A tryptophan on a helix, with a proline beside it, marks this site on the catalytic domain of probable L,D-transpeptidase 3 from Mycobacterium tuberculosis. The binder is an antibody Fv with a heavy chain (HC) and a light chain (LC). Nothing here is measured: structures and outcomes alike come from a predictive model.

Target sequence: VVGVASISQHTFTVSIDGVEEGPPPPLPAPHHRVHFGEDGVMPASMGRPEYPTPVGSYTVLSKERSVIMDSSSVGIPVDDPDGYRLSVDYAVRITSRGLYVHSAPWALPALGLENVSHGCISLSREDAEWYYNAVDIGDPVIVQ

Starting antibody: VH: QITLKESGPTLVKPTQTLTLTCTFSGFSLNTVVVLLSWIRQPPGKALEWLASIDAVDFKYYNPSLKSRLTVTKDTSKNQVVLTMTNMDPVDTATYYCARFIWSSSSYWGQGTLVTVSS VL: DIQMTQSPSSLSTSVGDRVTITCRASQDIFRKLAWYQQKPGKAPKLLIYDASTLQSGVASRFSGSGSGTDFTFTISSLQPEDVATYFCQQRDKIPFTFGQGTKLEIK

Co-folded model of the target and the binder:
């Protein structure tokens, strides 16, 4: 299972067993894509300009049904007035430092439209659950 | 220190529009995981979430009240404003401004009682 | 809308007693549940979020458990300052709905 995050398109595209079934042309924006496990273009939101999602090639390191994320990952102490700590669901980790593909209900209005995260790849709950269940450790994730 | 303070009228007549301002300090509104929220509590009754706004101006409304609610912000003044149209005596409540982190902590203002009567 | 049903609606007990309050959600909310304390004339104070995580600065006698639809809030040994109304709130889906509350008093 190969995932490709497009920062400029605000999409996360999945292919299975080397078969990429592209989105119906043209890809409508701002729209959620139907996903059935064999092709899928998912509306996504990556890091905002202040906290960009690093371009590169990654592999799935772990999968967690729920994980605690906090602001220390972006240099803000949790006890700072601007600090935060929250539980995120359907988390697929792609870096040792804590970059994830995950469910982000707070980003739902931005999916497919703009990048609002602190670096993680944000999906709707349904899309994140589907990817979480489809992906295995070692599968590639490409950020472009 | 995080503070939130609600201000606005304490008495409103039926059919009038209520406008409440929340002035906050001690934190920045700079991430979508933080919601500045309006919640109300009628005397002796449960809390009811009304509306929220985030750093990138996404707005969330209680669907049962959506046609009557508008939330806006002025980040340069550290203010969030709630407008509620067509007020009715059943809308008599304490109105709170709160800072919510999604699925996480919250910080509340002291609240302001708004009475709706003729 | 997800409805939150608390039980009991009121409770009167003695200092030092164990207090248990339950909250049921009309849909699966996983662990997206918060517990609040509210004293008369005051704003709610968050005690517990994510079902079982204690808010910073909150006494260890307060605890929460549960997942899915059934949640429990516990005070291990009731103190005089714990007289208040307690509310649950689901944080899973908009609108974020609250329970009706449990009024706790000391005999």
């Amino acid at each position: 299972v190969v995932g490709v995050a497009s920062i400029s398109q605000h999409t996360f595209t999945v292919s299975i067993d080397g078969v990429e079934e592209g989105p119906p042309p043209p890809l409508p924006a701002p729209h959620h894509r139907v996903h059935f496990g064999e092709d899928g273009v998912m509306p996504a939101s990556m890091g905002r300009p202040e906290y960009p999602t690093p371009v590169g090639s990654y592999t799935v390191l772990s999968k967690e049904r729920s994980v605690i994320m906090d602001s220390s990952s972006v240099g803000i102490p949790v006890d700072d007035p601007d600090g935060y700590r929250l539980s995120v669901d359907y988390a697929v980790r792609i870096t040792s430092r804590g970059l994830y593909v995950h469910s982000a209900p707070w980003a739902l209005p931005a999916l497919g439209l703009e990048n609002v995260s602190h670096g993680c790849i944000s999906l709707s709950r349904e899309d994140a659950e589907w990817y979480y269940n489809a992906v295995d450790i070692g599968d590639p994730v490409i950020v472009q | 220190q995080i503070t939130l303070k609600e201000s606005g009228p304490t008495l409103v007549k039926p059919t009038q529009t209520l406008t409440l301002t929340c002035t906050f300090s001690g934190f920045s509104l700079n991430t979508v995981v933080v919601l500045l929220s309006w919640i109300r509590q009628p005397p002796g009754k449960a809390l009811e979430w009304l509306a929220s706004i985030d750093a990138v101006d996404f707005k969330y409304y209680n669907p049962s009240l959506k046609s009557r609610l508008t939330v806006t912000k002025d980040t340069s003044k550290n203010q969030v404003v709630l407008t509620m149209t067509n007020m009715d005596p059943v809308d008599t409540a304490t109105y709170y401004c709160a800072r919510f982190i999604w699925s996480s902590s919250s910080y509340w203002g002291q609240g302001t009682l708004v009475t709706v009567s003729s | 809308d997800i409805q939150m049903t608390q039980s009991p609606s009121s409770l009167s007990t003695s200092v030092g007693d164990r207090v248990t309050i339950t909250c049921r959600a009309s849909q699966d909310i996983f662990r997206k549940l918060a517990w609040y304390q509210q004293k008369p004339g005051k704003a709610p104070k968050l005690l517990i979020y994510d079902a079982s995580t204690l808010q910073s600065g909150v006494a260890s006698r307060f605890s929460g458990s549960g997942s899915g639809t059934d949640f429990t809030f516990t005070i291990s040994s009731l103190q005089p300052e714990d007289v208040a109304t307690y509310f649950c709130q689901q944080r899973d889906k908009i609108p974020f709905t609250f329970g009706q509350g449990t009024k706790l008093e000391i005999k």

Numbering runs sequentially along each chain and follows no antibody scheme. Antibody residues carry HC or LC, and unprefixed ones, such as that tryptophan, W106, belong to the target. Each round modifies the parent, the best design so far.

## Round 1: CDR-H2 and CDR-L1

What happens with HC V56R/F58H plus LC F30Y? Predicted binding improves slightly, and all three substitutions are kept.

HC V56 has no steady contact, whereas the arginine forms a salt bridge with E114 and lies against V116. HC H58 keeps P109 but gives up A110, and LC Y30 keeps R65 but gives up S66. The new charge pair may help, though its share cannot be separated.

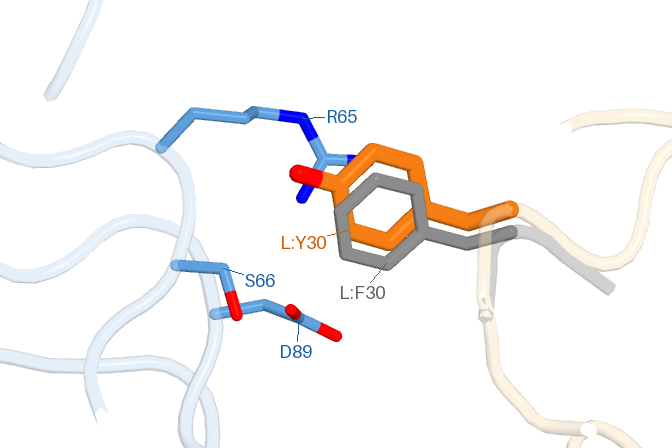
LC F30Y beside R65, S66 and D89, with the old side chain gray, the new one orange and target residues blue. These views use one predicted model apiece and draw its polar contacts as dashes; the text follows the consensus of the predictions, so the two can differ.

## Round 2: Arginine in CDR-H1

How does HC S28R fare? It is predicted to stabilize the complex and joins the parent.

The parent's serine makes no lasting contact. Arginine reaches D82 in a target loop, resting against it and forming a salt bridge, so its length and positive charge both seem to suit this spot.

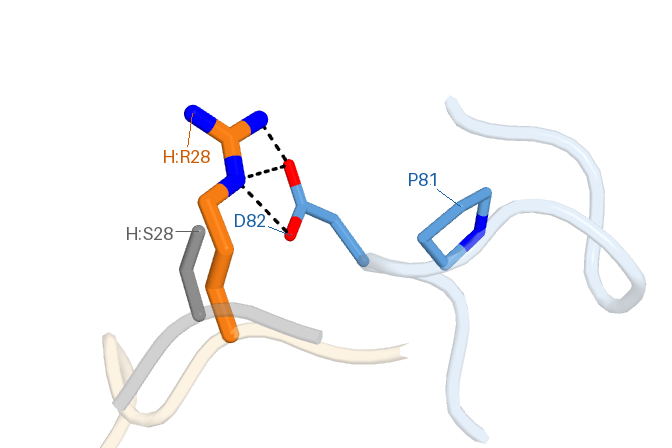
HC S28R with target P81 and D82.

## Round 3: Two valines

What if valines replace two aromatics, in HC W102V plus LC Y30V? Predicted binding is greatly reduced, and the parent stays.

In CDR-H3, HC W102 covers P105 and W106, while valine reaches only W106. LC V30 merely grazes R65, where the tyrosine rested, and HC R28 loses its salt bridge. Lost ring surface is a likely cause, but neither substitution is tested alone.

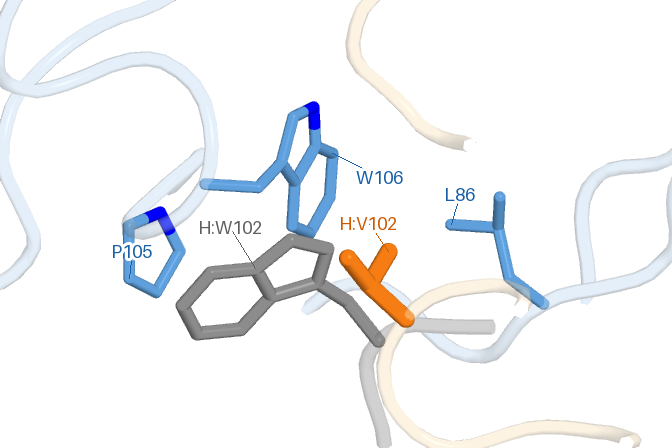
HC W102V with target L86, P105 and W106.

## Round 4: Histidine in CDR-L1

What does LC K32H do? The calculation disfavors it, so the parent keeps its lysine.

That lysine forms a salt bridge with D89 on a target strand. Histidine, shorter and usually neutral, offers a hydrogen bond instead, probably a weaker attachment here.

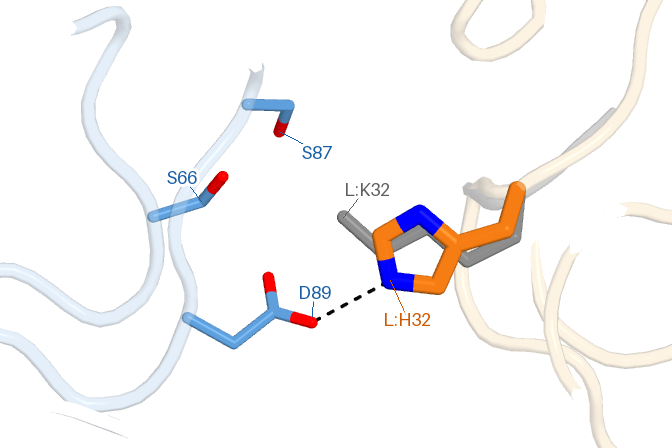
LC K32H with target S66, S87 and D89.

## Round 5: CDR-H3 and CDR-L1

And if HC S103N accompanies LC K32H? The pair is slightly favored, and both substitutions enter the parent.

HC S103 only brushes S87, but asparagine settles against it and hydrogen-bonds to its backbone. LC H32 again trades the D89 salt bridge for a hydrogen bond. Since the histidine alone is disfavored, the gain points to the asparagine, whose longer amide side chain can reach the strand.

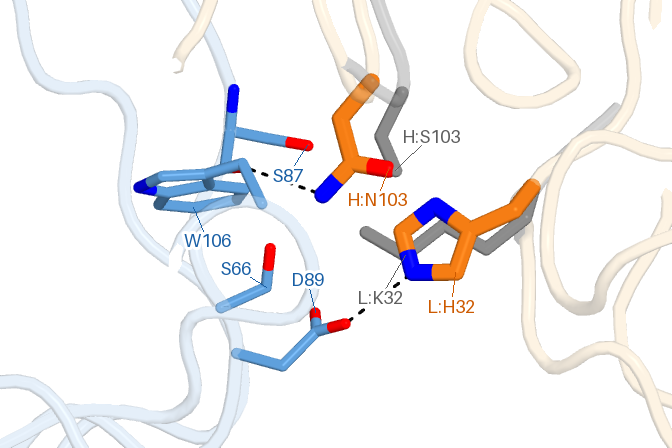
HC S103N and LC K32H with target S66, S87, D89 and W106.

## Round 6: CDR-H1 and CDR-H2

Where does HC R28S/N30S/H58F lead? It is predicted to destabilize the complex and is dropped.

The serines make backbone hydrogen bonds to D82 and R48, but D82 loses its salt bridge with HC R28 and its hydrogen bond from HC N30. HC F58 spreads over P109, A110, E114 and V116, without histidine's hydrogen bond to E114. Wider packing apparently fails to repay the polar losses.

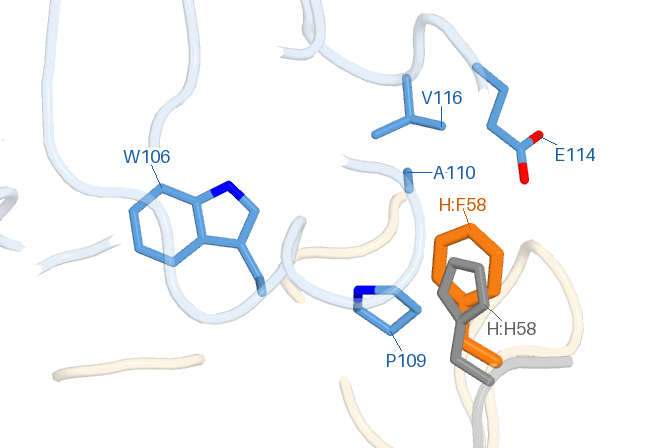
HC H58F with target W106, P109, A110, E114 and V116.

## Round 7: Leucine and glutamine

What comes of HC R28L/I101Q? Predicted binding is reduced, and the parent stands.

HC Q101 lies against Y84 and L86, where isoleucine only skimmed R85 and L86. HC L28 still touches D82 but cannot pair with its charge. That loss may outweigh the added packing, although the glutamine could carry its own cost.

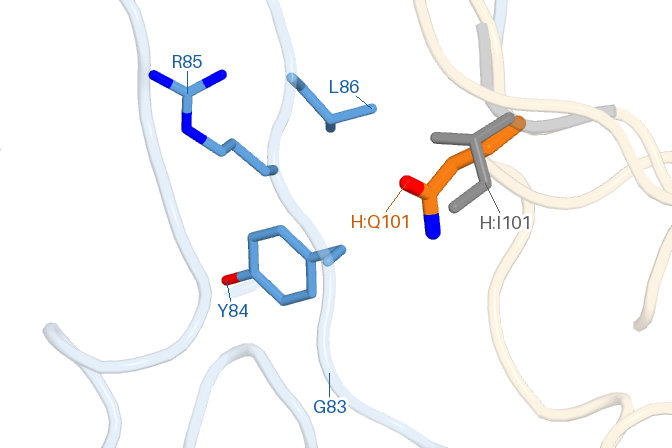
HC I101Q with target G83, Y84, R85 and L86.

## Round 8: A pair in CDR-H2

How does the complex respond to HC R56N/H58Y? Predicted binding is essentially unchanged, and the pair is not adopted.

HC N56 gives up the E114 salt bridge and scarcely reaches V116. HC Y58 keeps the P109 contact and the E114 hydrogen bond while adding A110. Either the changes offset each other or this salt bridge contributes little.

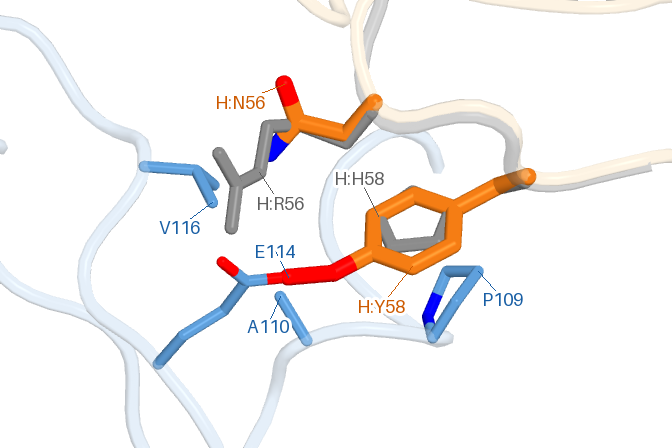
HC R56N/H58Y with target P109, A110, E114 and V116.

## Round 9: Tyrosine in CDR-H3

What about exchanging one aromatic for another, HC W102Y? The substitution is disfavored, so tryptophan remains.

Tyrosine touches the same P105 and W106, so the partners alone do not explain the result. Tryptophan's larger ring system may cover them more fully. Contacts also slip elsewhere, including HC V33 with Y84.

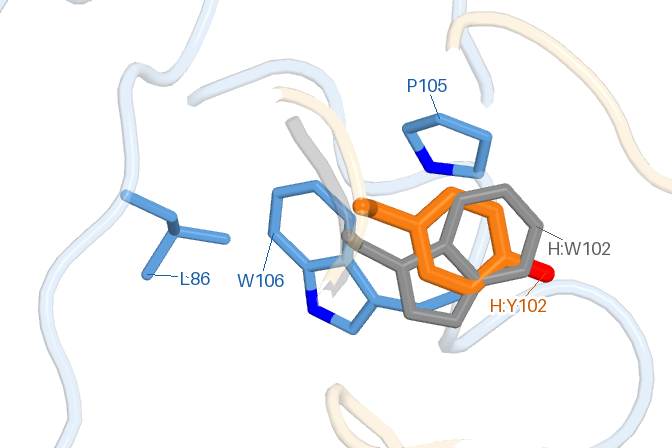
HC W102Y with target L86, P105 and W106.

## Round 10: Three loops

What follows from HC W102I plus LC H32Y/D92E? The calculation strongly disfavors the combination, and it is discarded.

In the parent, HC W102 covers P105 and W106, LC H32 hydrogen-bonds to D89, and LC D92 in CDR-L3 pairs with R125. The variant cannot be placed reliably on the target, so its contacts are unknown and no single substitution can be blamed.

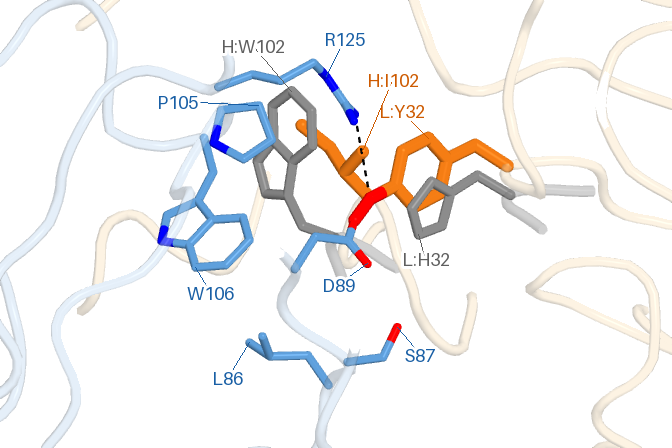
HC W102I and LC H32Y with target L86, S87, D89, P105, W106 and R125.

## Round 11: Glutamate in CDR-H3

How does HC S104E, next to R85, turn out? It is predicted to destabilize the complex, and serine is retained.

The serine hydrogen-bonds to the backbone of R85 and touches L86. Glutamate loses both contacts and leans on R85 without forming a salt bridge. A small hydroxyl seems to fit this strand better than a long acidic side chain.

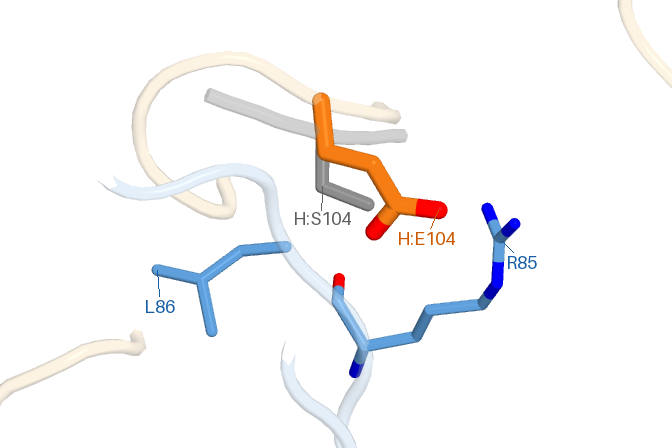
HC S104E with target R85 and L86.

## Round 12: Phenylalanine and threonine

What is the effect of HC V33F/N103T? Predicted binding stays about level, and the parent is kept.

HC F33 retains valine's contacts with Y84, L86 and W106 and adds H118. HC T103 preserves the hydrogen bond to the S87 backbone but loses asparagine's packing there. Both may be tolerated, or a gain may cancel a loss.

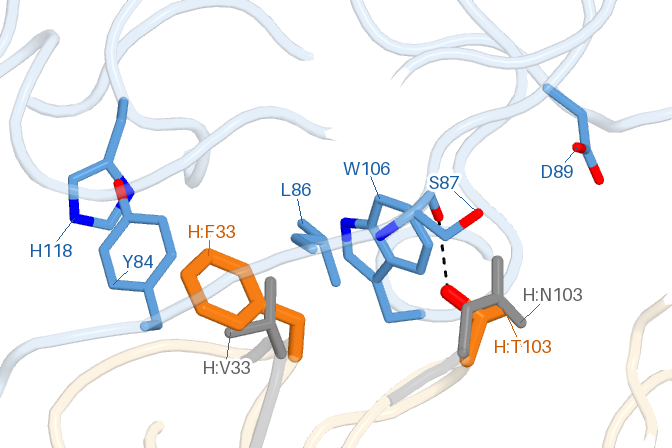
HC V33F/N103T with target Y84, L86, S87, D89, W106 and H118.

## Round 13: A pair in CDR-H1

What does HC F27K/V32F bring? Predicted binding falls sharply, and neither substitution is carried forward.

HC V32 sits against W106 and V116, while phenylalanine leaves W106 and meets V116, S117 and H118. HC K27 rests on P81, which the old ring only brushed. HC R28 loses its D82 salt bridge and HC N30 its bond to R48, suggesting that one or both substitutions shift the loop.

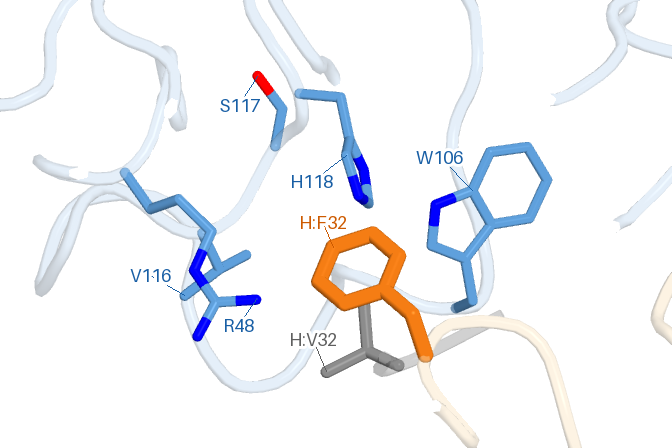
HC V32F with target R48, W106, V116, S117 and H118.

## Round 14: Tyrosine in CDR-H2

How does HC H58Y behave alone? The calculation has no clear preference, so histidine stays.

Both rings touch P109 and hydrogen-bond to E114, and tyrosine's extra contact with A110 brings no evident gain. Since round 8 ends the same way, the salt bridge from HC R56 appears dispensable, at least beside this tyrosine.

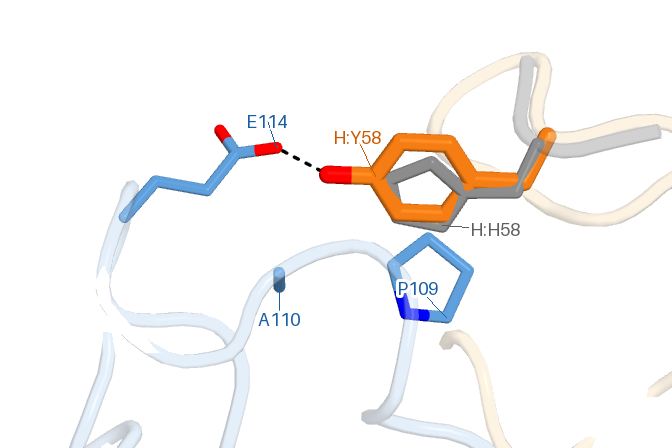
HC H58Y with target P109, A110 and E114.

## Round 15: Serine in CDR-H1

What if HC R28S restores the starting residue? The reversal is disfavored, and arginine stays.

A backbone hydrogen bond replaces the D82 salt bridge. HC N30 also loses its bond to D82, and LC D92 its bonds to R125. This mirrors round 2 and supports a positive charge facing D82.

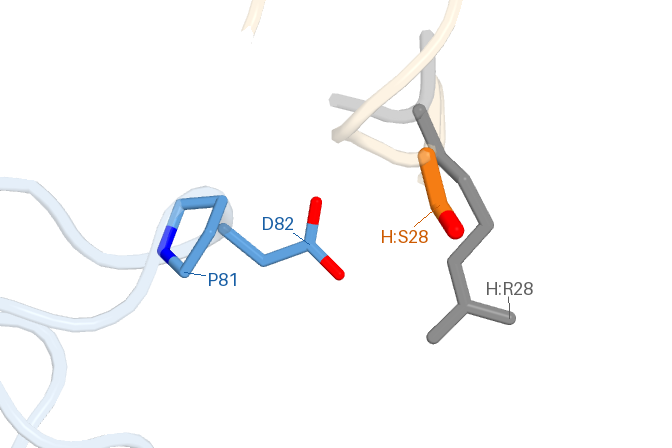
HC R28S with target P81 and D82.

## Round 16: Two serines

And with both HC R28S/N30S? Predicted binding is reduced, leaving the parent in place.

The serines hold D82 and R48 only through backbone hydrogen bonds, without the arginine and asparagine grip on D82. The setback in round 6 therefore need not involve HC H58F. Because HC R28S alone is disfavored too, the separate cost of HC N30S remains uncertain.

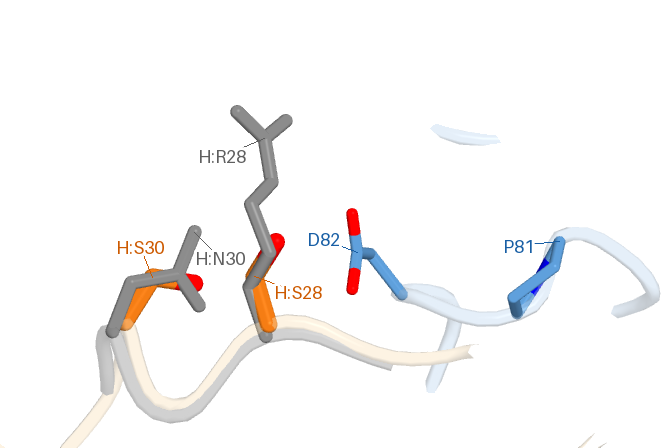
HC R28S/N30S with target P81 and D82.

## Round 17: Serine in CDR-L1

What does LC Y30S change? It is predicted to destabilize the complex and is set aside.

Tyrosine lies across R65, S66 and D89, whereas serine makes only a hydrogen bond to D89. HC V33 also loses Y84 and L86. A broad ring seems to serve this surface better than a small polar group.

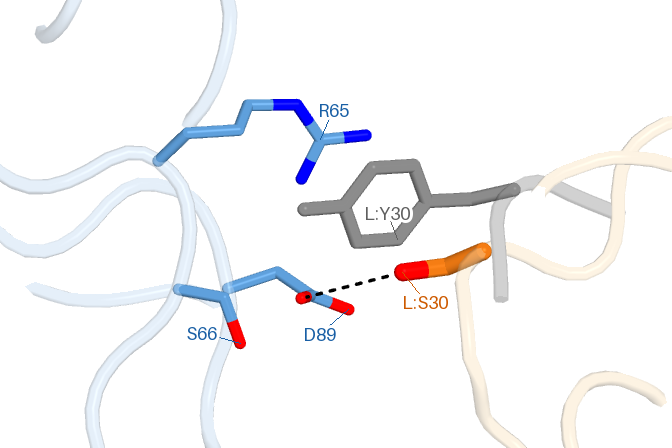
LC Y30S with target R65, S66 and D89.

## What the predictions favor

The best design overall comes from round 5 and carries HC S28R/V56R/F58H/S103N and LC F30Y/K32H. Its predicted binding is greatly improved over the start, with moderate confidence in the modelled interface.

Final antibody: VH: QITLKESGPTLVKPTQTLTLTCTFSGFRLNTVVVLLSWIRQPPGKALEWLASIDARDHKYYNPSLKSRLTVTKDTSKNQVVLTMTNMDPVDTATYYCARFIWNSSSYWGQGTLVTVSS VL: DIQMTQSPSSLSTSVGDRVTITCRASQDIYRHLAWYQQKPGKAPKLLIYDASTLQSGVASRFSGSGSGTDFTFTISSLQPEDVATYFCQQRDKIPFTFGQGTKLEIK

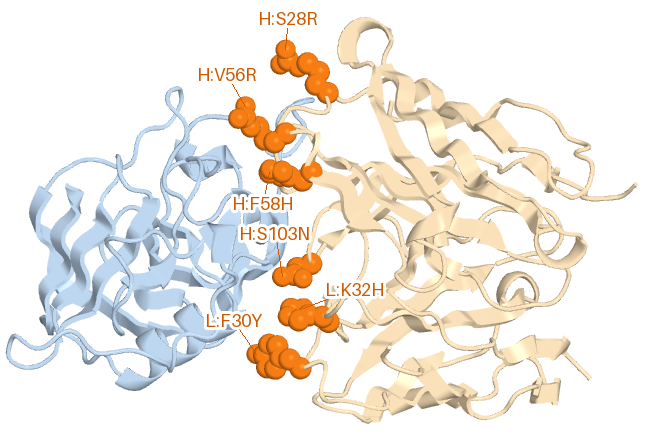
The final complex, with the target pale blue, the antibody pale orange and side chains that differ from the start as orange spheres.

The predictions favor tryptophan at HC 102 against P105 and W106, and arginine at HC 28 facing D82, with HC N30 alongside. Along the strand from R85 to S87, they favor compact polar side chains that bond to the backbone: asparagine at HC 103 and serine at HC 104. An aromatic ring suits LC 30, while HC V32 and HC V33 supply nonpolar contact around W106. CDR-H2 is more permissive, accepting histidine or tyrosine at HC 58.

They disfavor shrinking HC W102 or LC Y30, removing the charge at HC 28, placing glutamate at HC 104, and making LC K32H without HC S103N. Lysine at HC 27 combined with phenylalanine at HC 32 is also best avoided. Extra contacts alone do not reliably improve predicted binding, especially when they come at the expense of the salt bridge to D82.